Side-chain substitutions in a minibinder against an Actinomycetota ABC transporter

The starting design was a 76-residue minibinder that laid two helices against its target, an ABC transporter from Actinomycetota, possibly a single domain of it. All structures and binding outcomes here were computed predictions, and none was measured experimentally.

Target sequence: MIEARNVTVTFNGTVSLQQVSVAVAPGAITGITGPSGVGKTTLLGVLAGLVQPHTGTVTWDAQARPSRGSIALLAQHPRLVCNPRWSLGAIVAEPAAIRRKSIDVEAVCDRVGLDTALLRRFPAQVSDGQLQRACLARILVQRPIYILCDEPTSMLDPIATRDVMRLLTALAADGAGLAVVSHDRAVIDALAPEHLELRAHIAS

Starting design: SIEEREEMLEYLGSIEEFHRERRRQLQEMLEEAKRRGDKRGEIEAALLILFFDYHYEEYFDAQEEVEKEKEEAKRQ

Folding the sequences together gives this model.
Amino acid sequence: MIEARNVTVTFNGTVSLQQVSVAVAPGAITGITGPSGVGKTTLLGVLAGLVQPHTGTVTWDAQARPSRGSIALLAQHPRLVCNPRWSLGAIVAEPAAIRRKSIDVEAVCDRVGLDTALLRRFPAQVSDGQLQRACLARILVQRPIYILCDEPTSMLDPIATRDVMRLLTALAADGAGLAVVSHDRAVIDALAPEHLELRAHIAS
Amino acid sequence: SIEEREEMLEYLGSIEEFHRERRRQLQEMLEEAKRRGDKRGEIEAALLILFFDYHYEEYFDAQEEVEKEKEEAKRQ
């Protein structure tokens, strides 16, 4: 599992996290909530091994560094991480194409509930919810151990939100370790009955 | 084959082009937050850049691998 213990992070003298402890276990969803700007995204950076804590420790399956390719990040803004000149089919197949392997893109789309008629469309021709499902399909092709989700439903309407939440739950049931960051407590309560709530840091 | 390597390099080049273009936009967001004195916005933009670069890490490895194969083929 990923274990962060008593992690403190500062950026240019600004405290982003103070004495935070959290674990991400395979087969489970770890929920992380709190107000906007409280350090939720910073904590995902620590769990990904991209942000070195000022104090505290982080381990990945008892190791000091994560294995390459073991962590996938699901972005809040899918349009930022998708090539707008590529079809959804190409976006989904991207990790397999990089590895020079063929993949049954239609089978992966069935798993995420993405209509295969959309595979020929470009990001500008689909909804944010459809594009987020394509991003999740791309992650399935990558086959990570851990999936770190930064506000995965914040851009979605209520129906797409419920569909993505059900999919995240299914990924955990299949053995992935998920961390989900959200400012929406209802989303976190539905995904992860046990969750971490981050608080604003006040100098006093 | 030669054709397969060239197709792969063109494919990886389109990924690199997108990464470079979007990263420039993200860097502009970071610089704008700095100009406003928006410390929280600055931290958020910096983290977004780190996550974006991480997302493409395996793709850059693949590009390097194909380039090595091309150089090895030239020596034969």

On the binder's first helix, Met8, Tyr11 and Ile15 covered the region around target Trp86 and Ile98, while Phe18 rested on the target loop from Val81 to Pro84. On the second, Leu47, Phe51 and Tyr54 lay across a largely nonpolar surface including target Thr41, Leu50 and Leu73. Further along, binder Glu58, Asp61 and Glu69 paired with target Arg99, Arg68 and Arg100, respectively.

Each candidate was made from the parent, the best design at that point, and its substitutions were carried forward only if it ranked higher.

1. Per the model, Phe18→His probably lowered affinity for the target. The phenyl ring had spanned target Val81, Cys82, Asn83 and Pro84, whereas histidine kept only Asn83, and binder Arg22 lost its hydrogen bond to the backbone of target Arg79. A smaller, more polar ring seemed to cover this loop poorly.

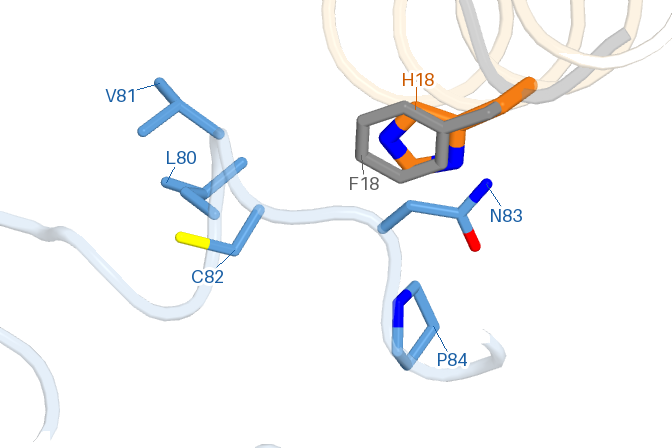
Phe18→His beside target Leu80 to Pro84, with the old side chain gray, the new one orange and target residues blue. In every panel, a dashed line is a polar contact in that particular model; the text counts only contacts that most of the models share.

2. Once Phe52→Leu was introduced, the predicted interaction persisted essentially unaltered. Leucine gave up the ring's contact with target Val81 and only grazed target Leu80, which suggested that an aromatic ring was dispensable here.

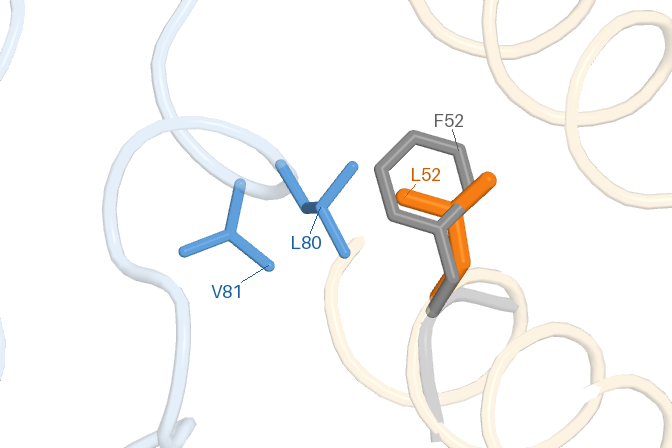
Phe52→Leu with target Leu80 and Val81.

3. Introduced into the parent, Phe52→Met produced a loss in predicted binding. Methionine merely brushed target Leu80 and Val81. Binder Ile43 and Phe51 also lost contact with target Thr14 and Thr41, and binder Tyr54 lost its hydrogen bond to target Ile71. Since leucine had surrendered Val81 without penalty, these wider changes were the likelier cause.

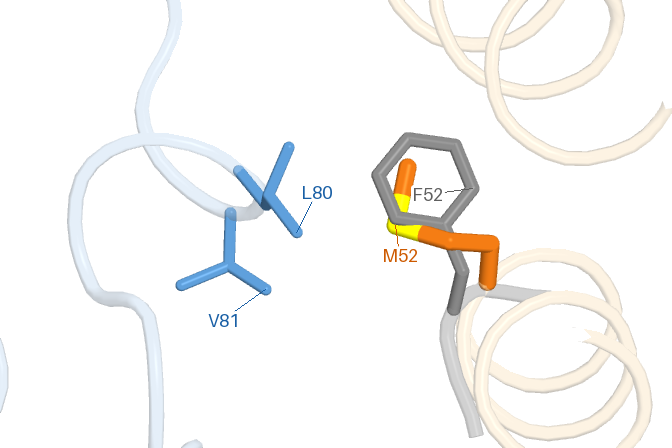
Phe52→Met with target Leu80 and Val81.

4. After Tyr54→Trp, the binder showed a loss in modelled affinity relative to the parent. Tryptophan still lay against target Leu50 and Ile71, but no longer reached Leu73 or hydrogen-bonded to the Ile71 backbone. The bond from binder His55 to target Arg138 went too. The indole was probably too bulky to sit as tyrosine had.

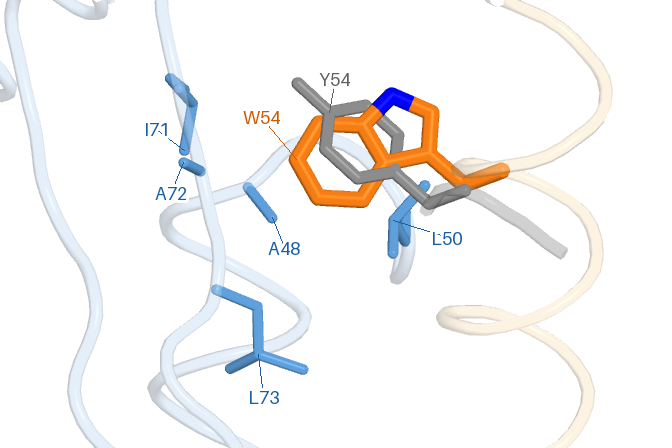
Tyr54→Trp among target Leu50, Ile71 and Leu73.

5. Under Leu50→Tyr/His55→Trp, predicted affinity went down sharply. In the parent, binder Leu50 had skimmed target Leu50 and Val51, and binder His55 had hydrogen-bonded to target Arg138. The candidate could not be placed reliably on the target, so its contacts were unknown. Crowding was plausible, but neither enlargement could be blamed individually.

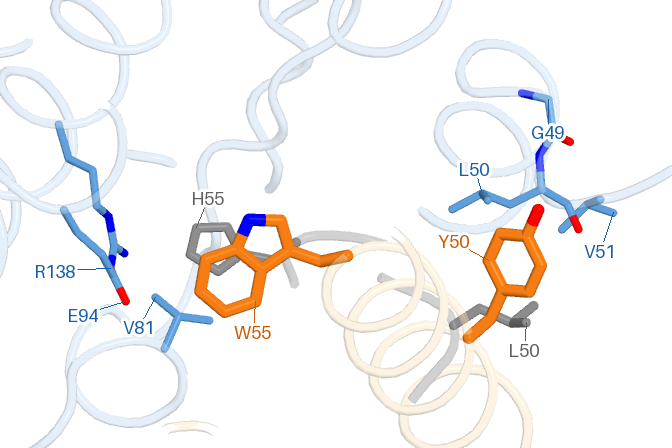
Leu50→Tyr/His55→Trp laid onto the parent's pose, near target Leu50, Val51, Val81, Glu94 and Arg138.

6. The model indicated that Glu69→Asp probably lowered affinity. Aspartate preserved the salt bridge to target Arg100, but binder Met8 lost contact with that arginine, as did binder Ile43 with target Thr14. Holding the charge pair with a shorter side chain may have shifted the binder.

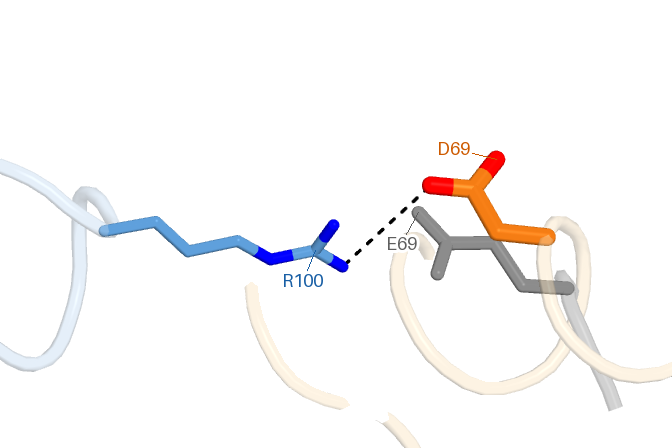
Glu69→Asp with target Arg100.

7. With Leu50→Ala/Val66→Trp in place, the computed interaction stayed about the same. Both positions remained marginal, near target Leu50 and Arg100, respectively. Binder His55 picked up target Val81, while binder Met8 and Tyr11 shed contacts around target Ala97, Ile98 and Arg100, at no evident net cost.

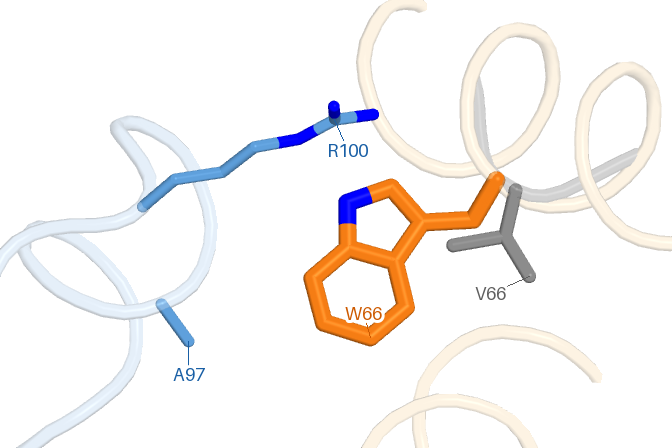
Val66→Trp near target Ala97 and Arg100, with the old binder laid onto the new pose.

8. In the parent, Leu48→Tyr/Tyr56→Gln produced a loss in predicted binding. The new tyrosine met target Leu80 more fully, but glutamine gave up light contacts with target Val81 and Glu94. Binder Ile43, Leu47 and Phe51 also slipped off target Thr14, Thr42 and Thr41. The second helix seemed less well seated, though either substitution could have been responsible.

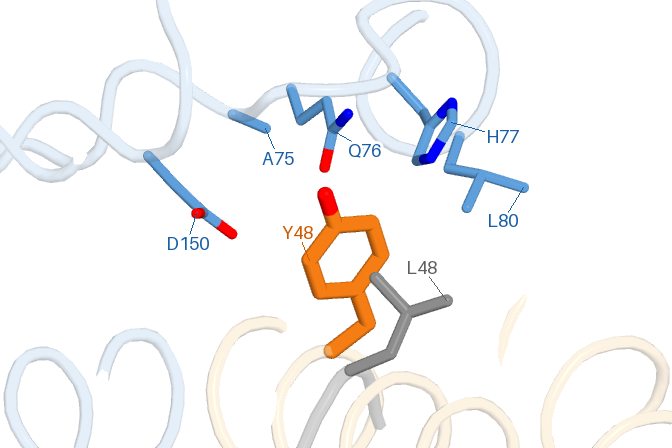
Leu48→Tyr near target Gln76, His77 and Leu80.

9. After Phe18→Val, the binder showed a large loss in predicted affinity. No dependable bound arrangement emerged. Valine was probably too short to replace the ring across target Val81 to Pro84, and its branching also suits helices poorly. Together with the histidine result, this pointed to Phe18 as an anchor.

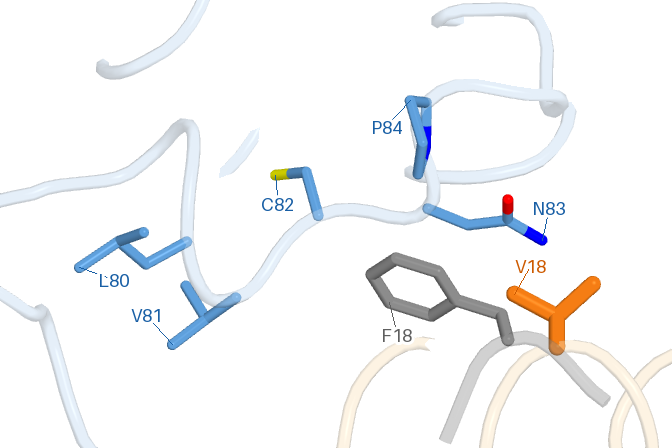
Phe18→Val beside target Leu80 to Pro84.

10. Under Met8→Asp/Lys39→Leu, modelled affinity held steady. Aspartate abandoned methionine's contacts with target Ile98 and Arg100, and binder Glu69 lost its salt bridge. Meanwhile leucine settled against target Thr14, and binder Ile43 and Glu44 reached target Val38. Gains and losses may have cancelled.

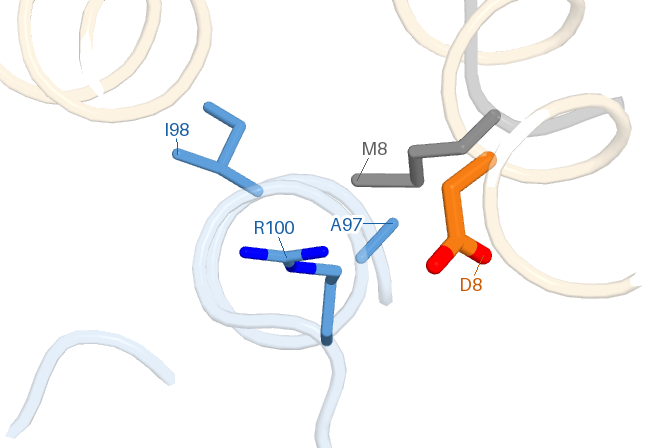
Met8→Asp with target Ala97, Ile98 and Arg100.

11. Per the model, Tyr56→Trp probably reduced affinity. Tyrosine had lightly touched target Val81 and Glu94, whereas tryptophan found no lasting partner. Binder His55 lost its hydrogen bond to target Arg138, and binder Arg5 came close to target Arg100. The cost therefore looked indirect, perhaps a lost bond compounded by charge repulsion.

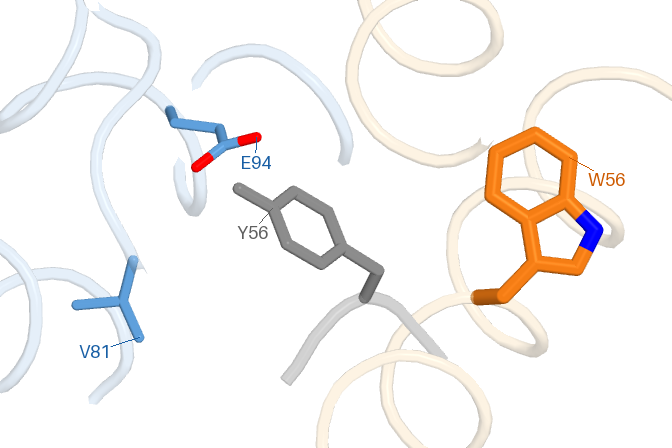
Tyr56→Trp with target Val81 and Glu94.

12. Once Ile15→Trp/Glu58→Gln was introduced, the predicted interaction weakened greatly. Tryptophan kept target Trp86 and Ile98 and added a hydrogen bond to target Glu94. Glutamine exchanged the salt bridge with target Arg99 for a hydrogen bond to target Gln142, and binder Phe51 left target Leu50. The lost charge pair, the added bulk or both may have outweighed the new contacts.

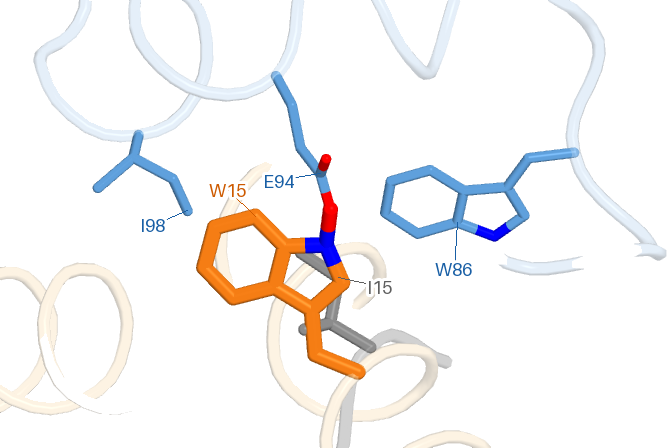
Ile15→Trp among target Trp86, Glu94 and Ile98.

13. Introduced into the parent, Tyr54→His produced a gain in predicted binding, and this candidate replaced the starting design as parent. Histidine lay less closely against target Ile71 but kept the hydrogen bond to its backbone, along with contacts to target Leu50 and Leu73. Binder Leu50 now rested on target Leu50, and binder Glu57 hydrogen-bonded to the backbone of target Gly69. Given tryptophan's result, a compact polar ring probably let the helix settle closer.

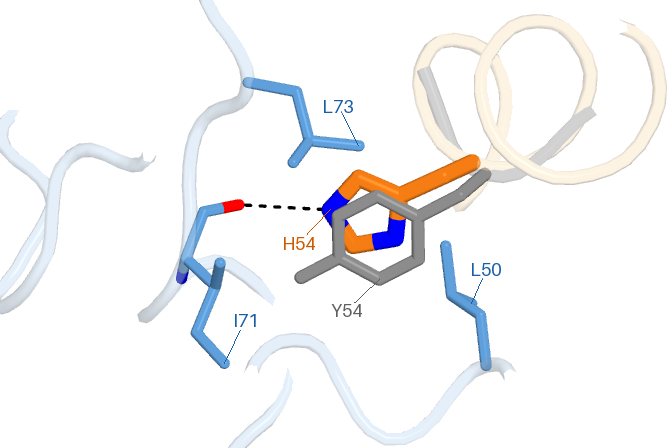
Tyr54→His among target Leu50, Ile71 and Leu73.

14. After Arg5→Leu/Leu48→Lys, the binder showed a gain in modelled affinity and became the new parent, retaining His54. Leucine just reached target Arg100, where arginine had made no stable contact, and lysine touched target Leu80 less than its predecessor had. These contacts did not explain the gain. Removing a positive charge near target Arg100 may have helped, but neither substitution was tested alone.

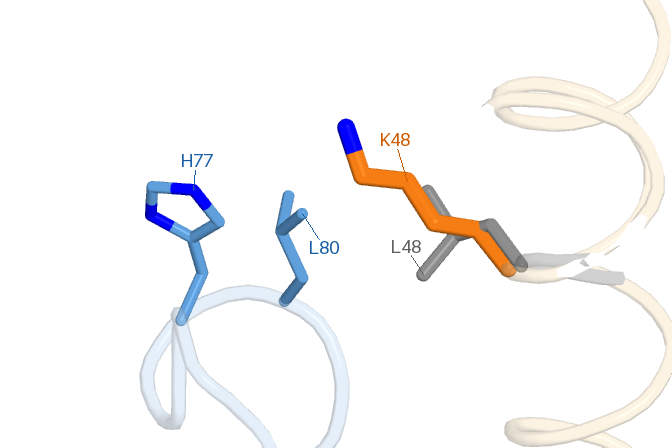
Leu48→Lys with target His77 and Leu80.

15. Under Tyr11→Phe/Phe52→Val, predicted affinity stayed level. The new phenylalanine kept target Trp86 and Ala97 and added Glu94 and Ile98, while valine contacted target Leu80 instead of Val81. Binder Ser14 gained a hydrogen bond to target Trp86, but binder Glu21 lost its salt bridge to target Arg85. The trade appeared even, and the parent stood.

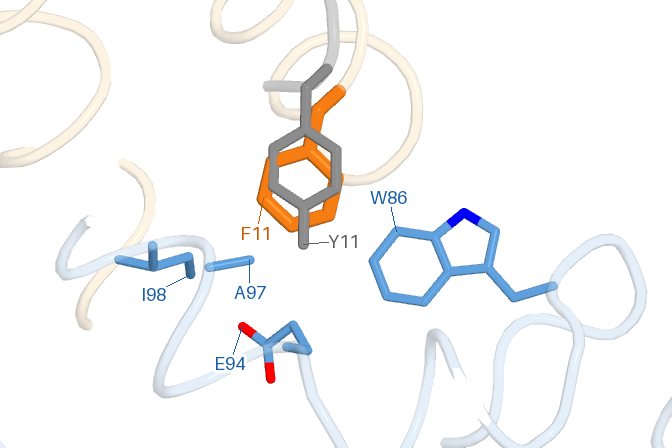
Tyr11→Phe among target Trp86, Glu94, Ala97 and Ile98.

16. According to the model, Phe52→Ser probably lowered affinity. Serine lost target Val81 and found no replacement. Polar links from binder Glu21, Arg22 and the His55 backbone to target Arg85, Arg79 and Arg138 also disappeared. A small polar residue presumably left too little nonpolar bulk to support this region.

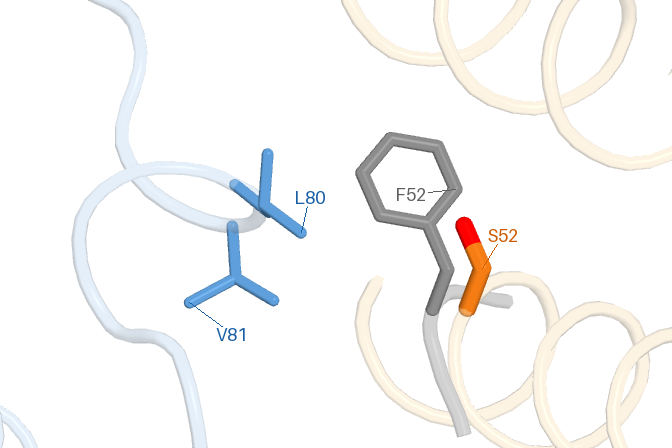
Phe52→Ser with target Leu80 and Val81.

17. Once Phe52→Leu was introduced into the current parent, the computed interaction was essentially unchanged, so the substitution was not kept. This time leucine preserved the contact with target Val81. The salt bridge from binder Glu21 to target Arg85 again vanished without a net penalty, suggesting that it contributed little.

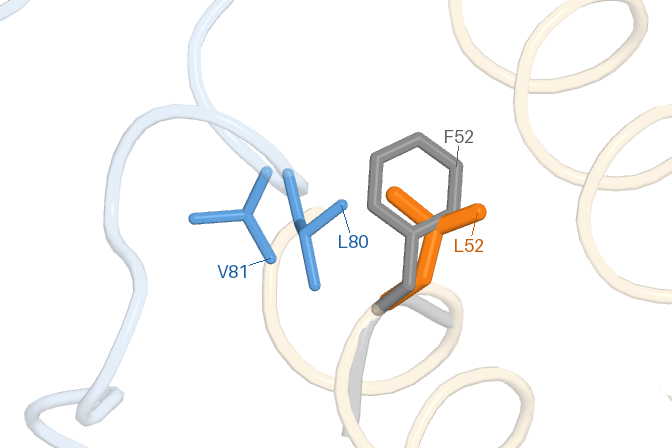
Phe52→Leu beside target Leu80 and Val81.

The best design overall was candidate 14, carrying Arg5→Leu/Leu48→Lys/Tyr54→His. Its predicted binding was far better than that of the starting design, and its interface was modelled with confidence.

Final design: SIEELEEMLEYLGSIEEFHRERRRQLQEMLEEAKRRGDKRGEIEAALKILFFDHHYEEYFDAQEEVEKEKEEAKRQ

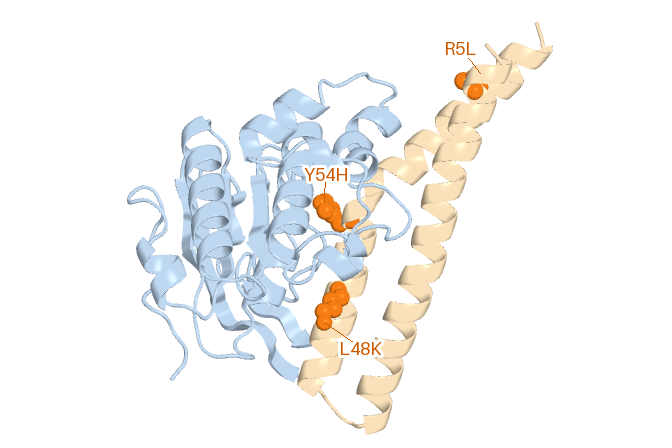
The final complex, with the target pale blue, the binder pale orange and the side chains that differ from the start as orange spheres.

Overall, the predictions favored a large nonpolar ring at binder position 18, over the target's Val81 to Pro84 loop, and a compact hydrogen-bonding ring at 54, beside target Ile71. Binder position 52 suited phenylalanine or leucine, with valine tolerated alongside Phe11. Binder Leu5 and Lys48 were favored as a pair. In the best design, binder Leu47 and Phe51 supplied nonpolar contact, although neither was varied. Binder His55 hydrogen-bonded to target Arg138, and acidic residues at binder positions 57, 58, 61, 65 and 69 faced target Arg68, Arg99 and Arg100.

On the binder, the predictions argued against histidine or valine at 18, methionine or serine at 52, tryptophan at 54 or 56, and a shorter acid at 69. Leu50→Tyr/His55→Trp, Ile15→Trp/Glu58→Gln and Leu48→Tyr/Tyr56→Gln were disfavored as pairs. Added aromatic bulk never improved predicted binding, and the target appeared to prefer side chains that let both helices sit closely while keeping its arginines paired with acids.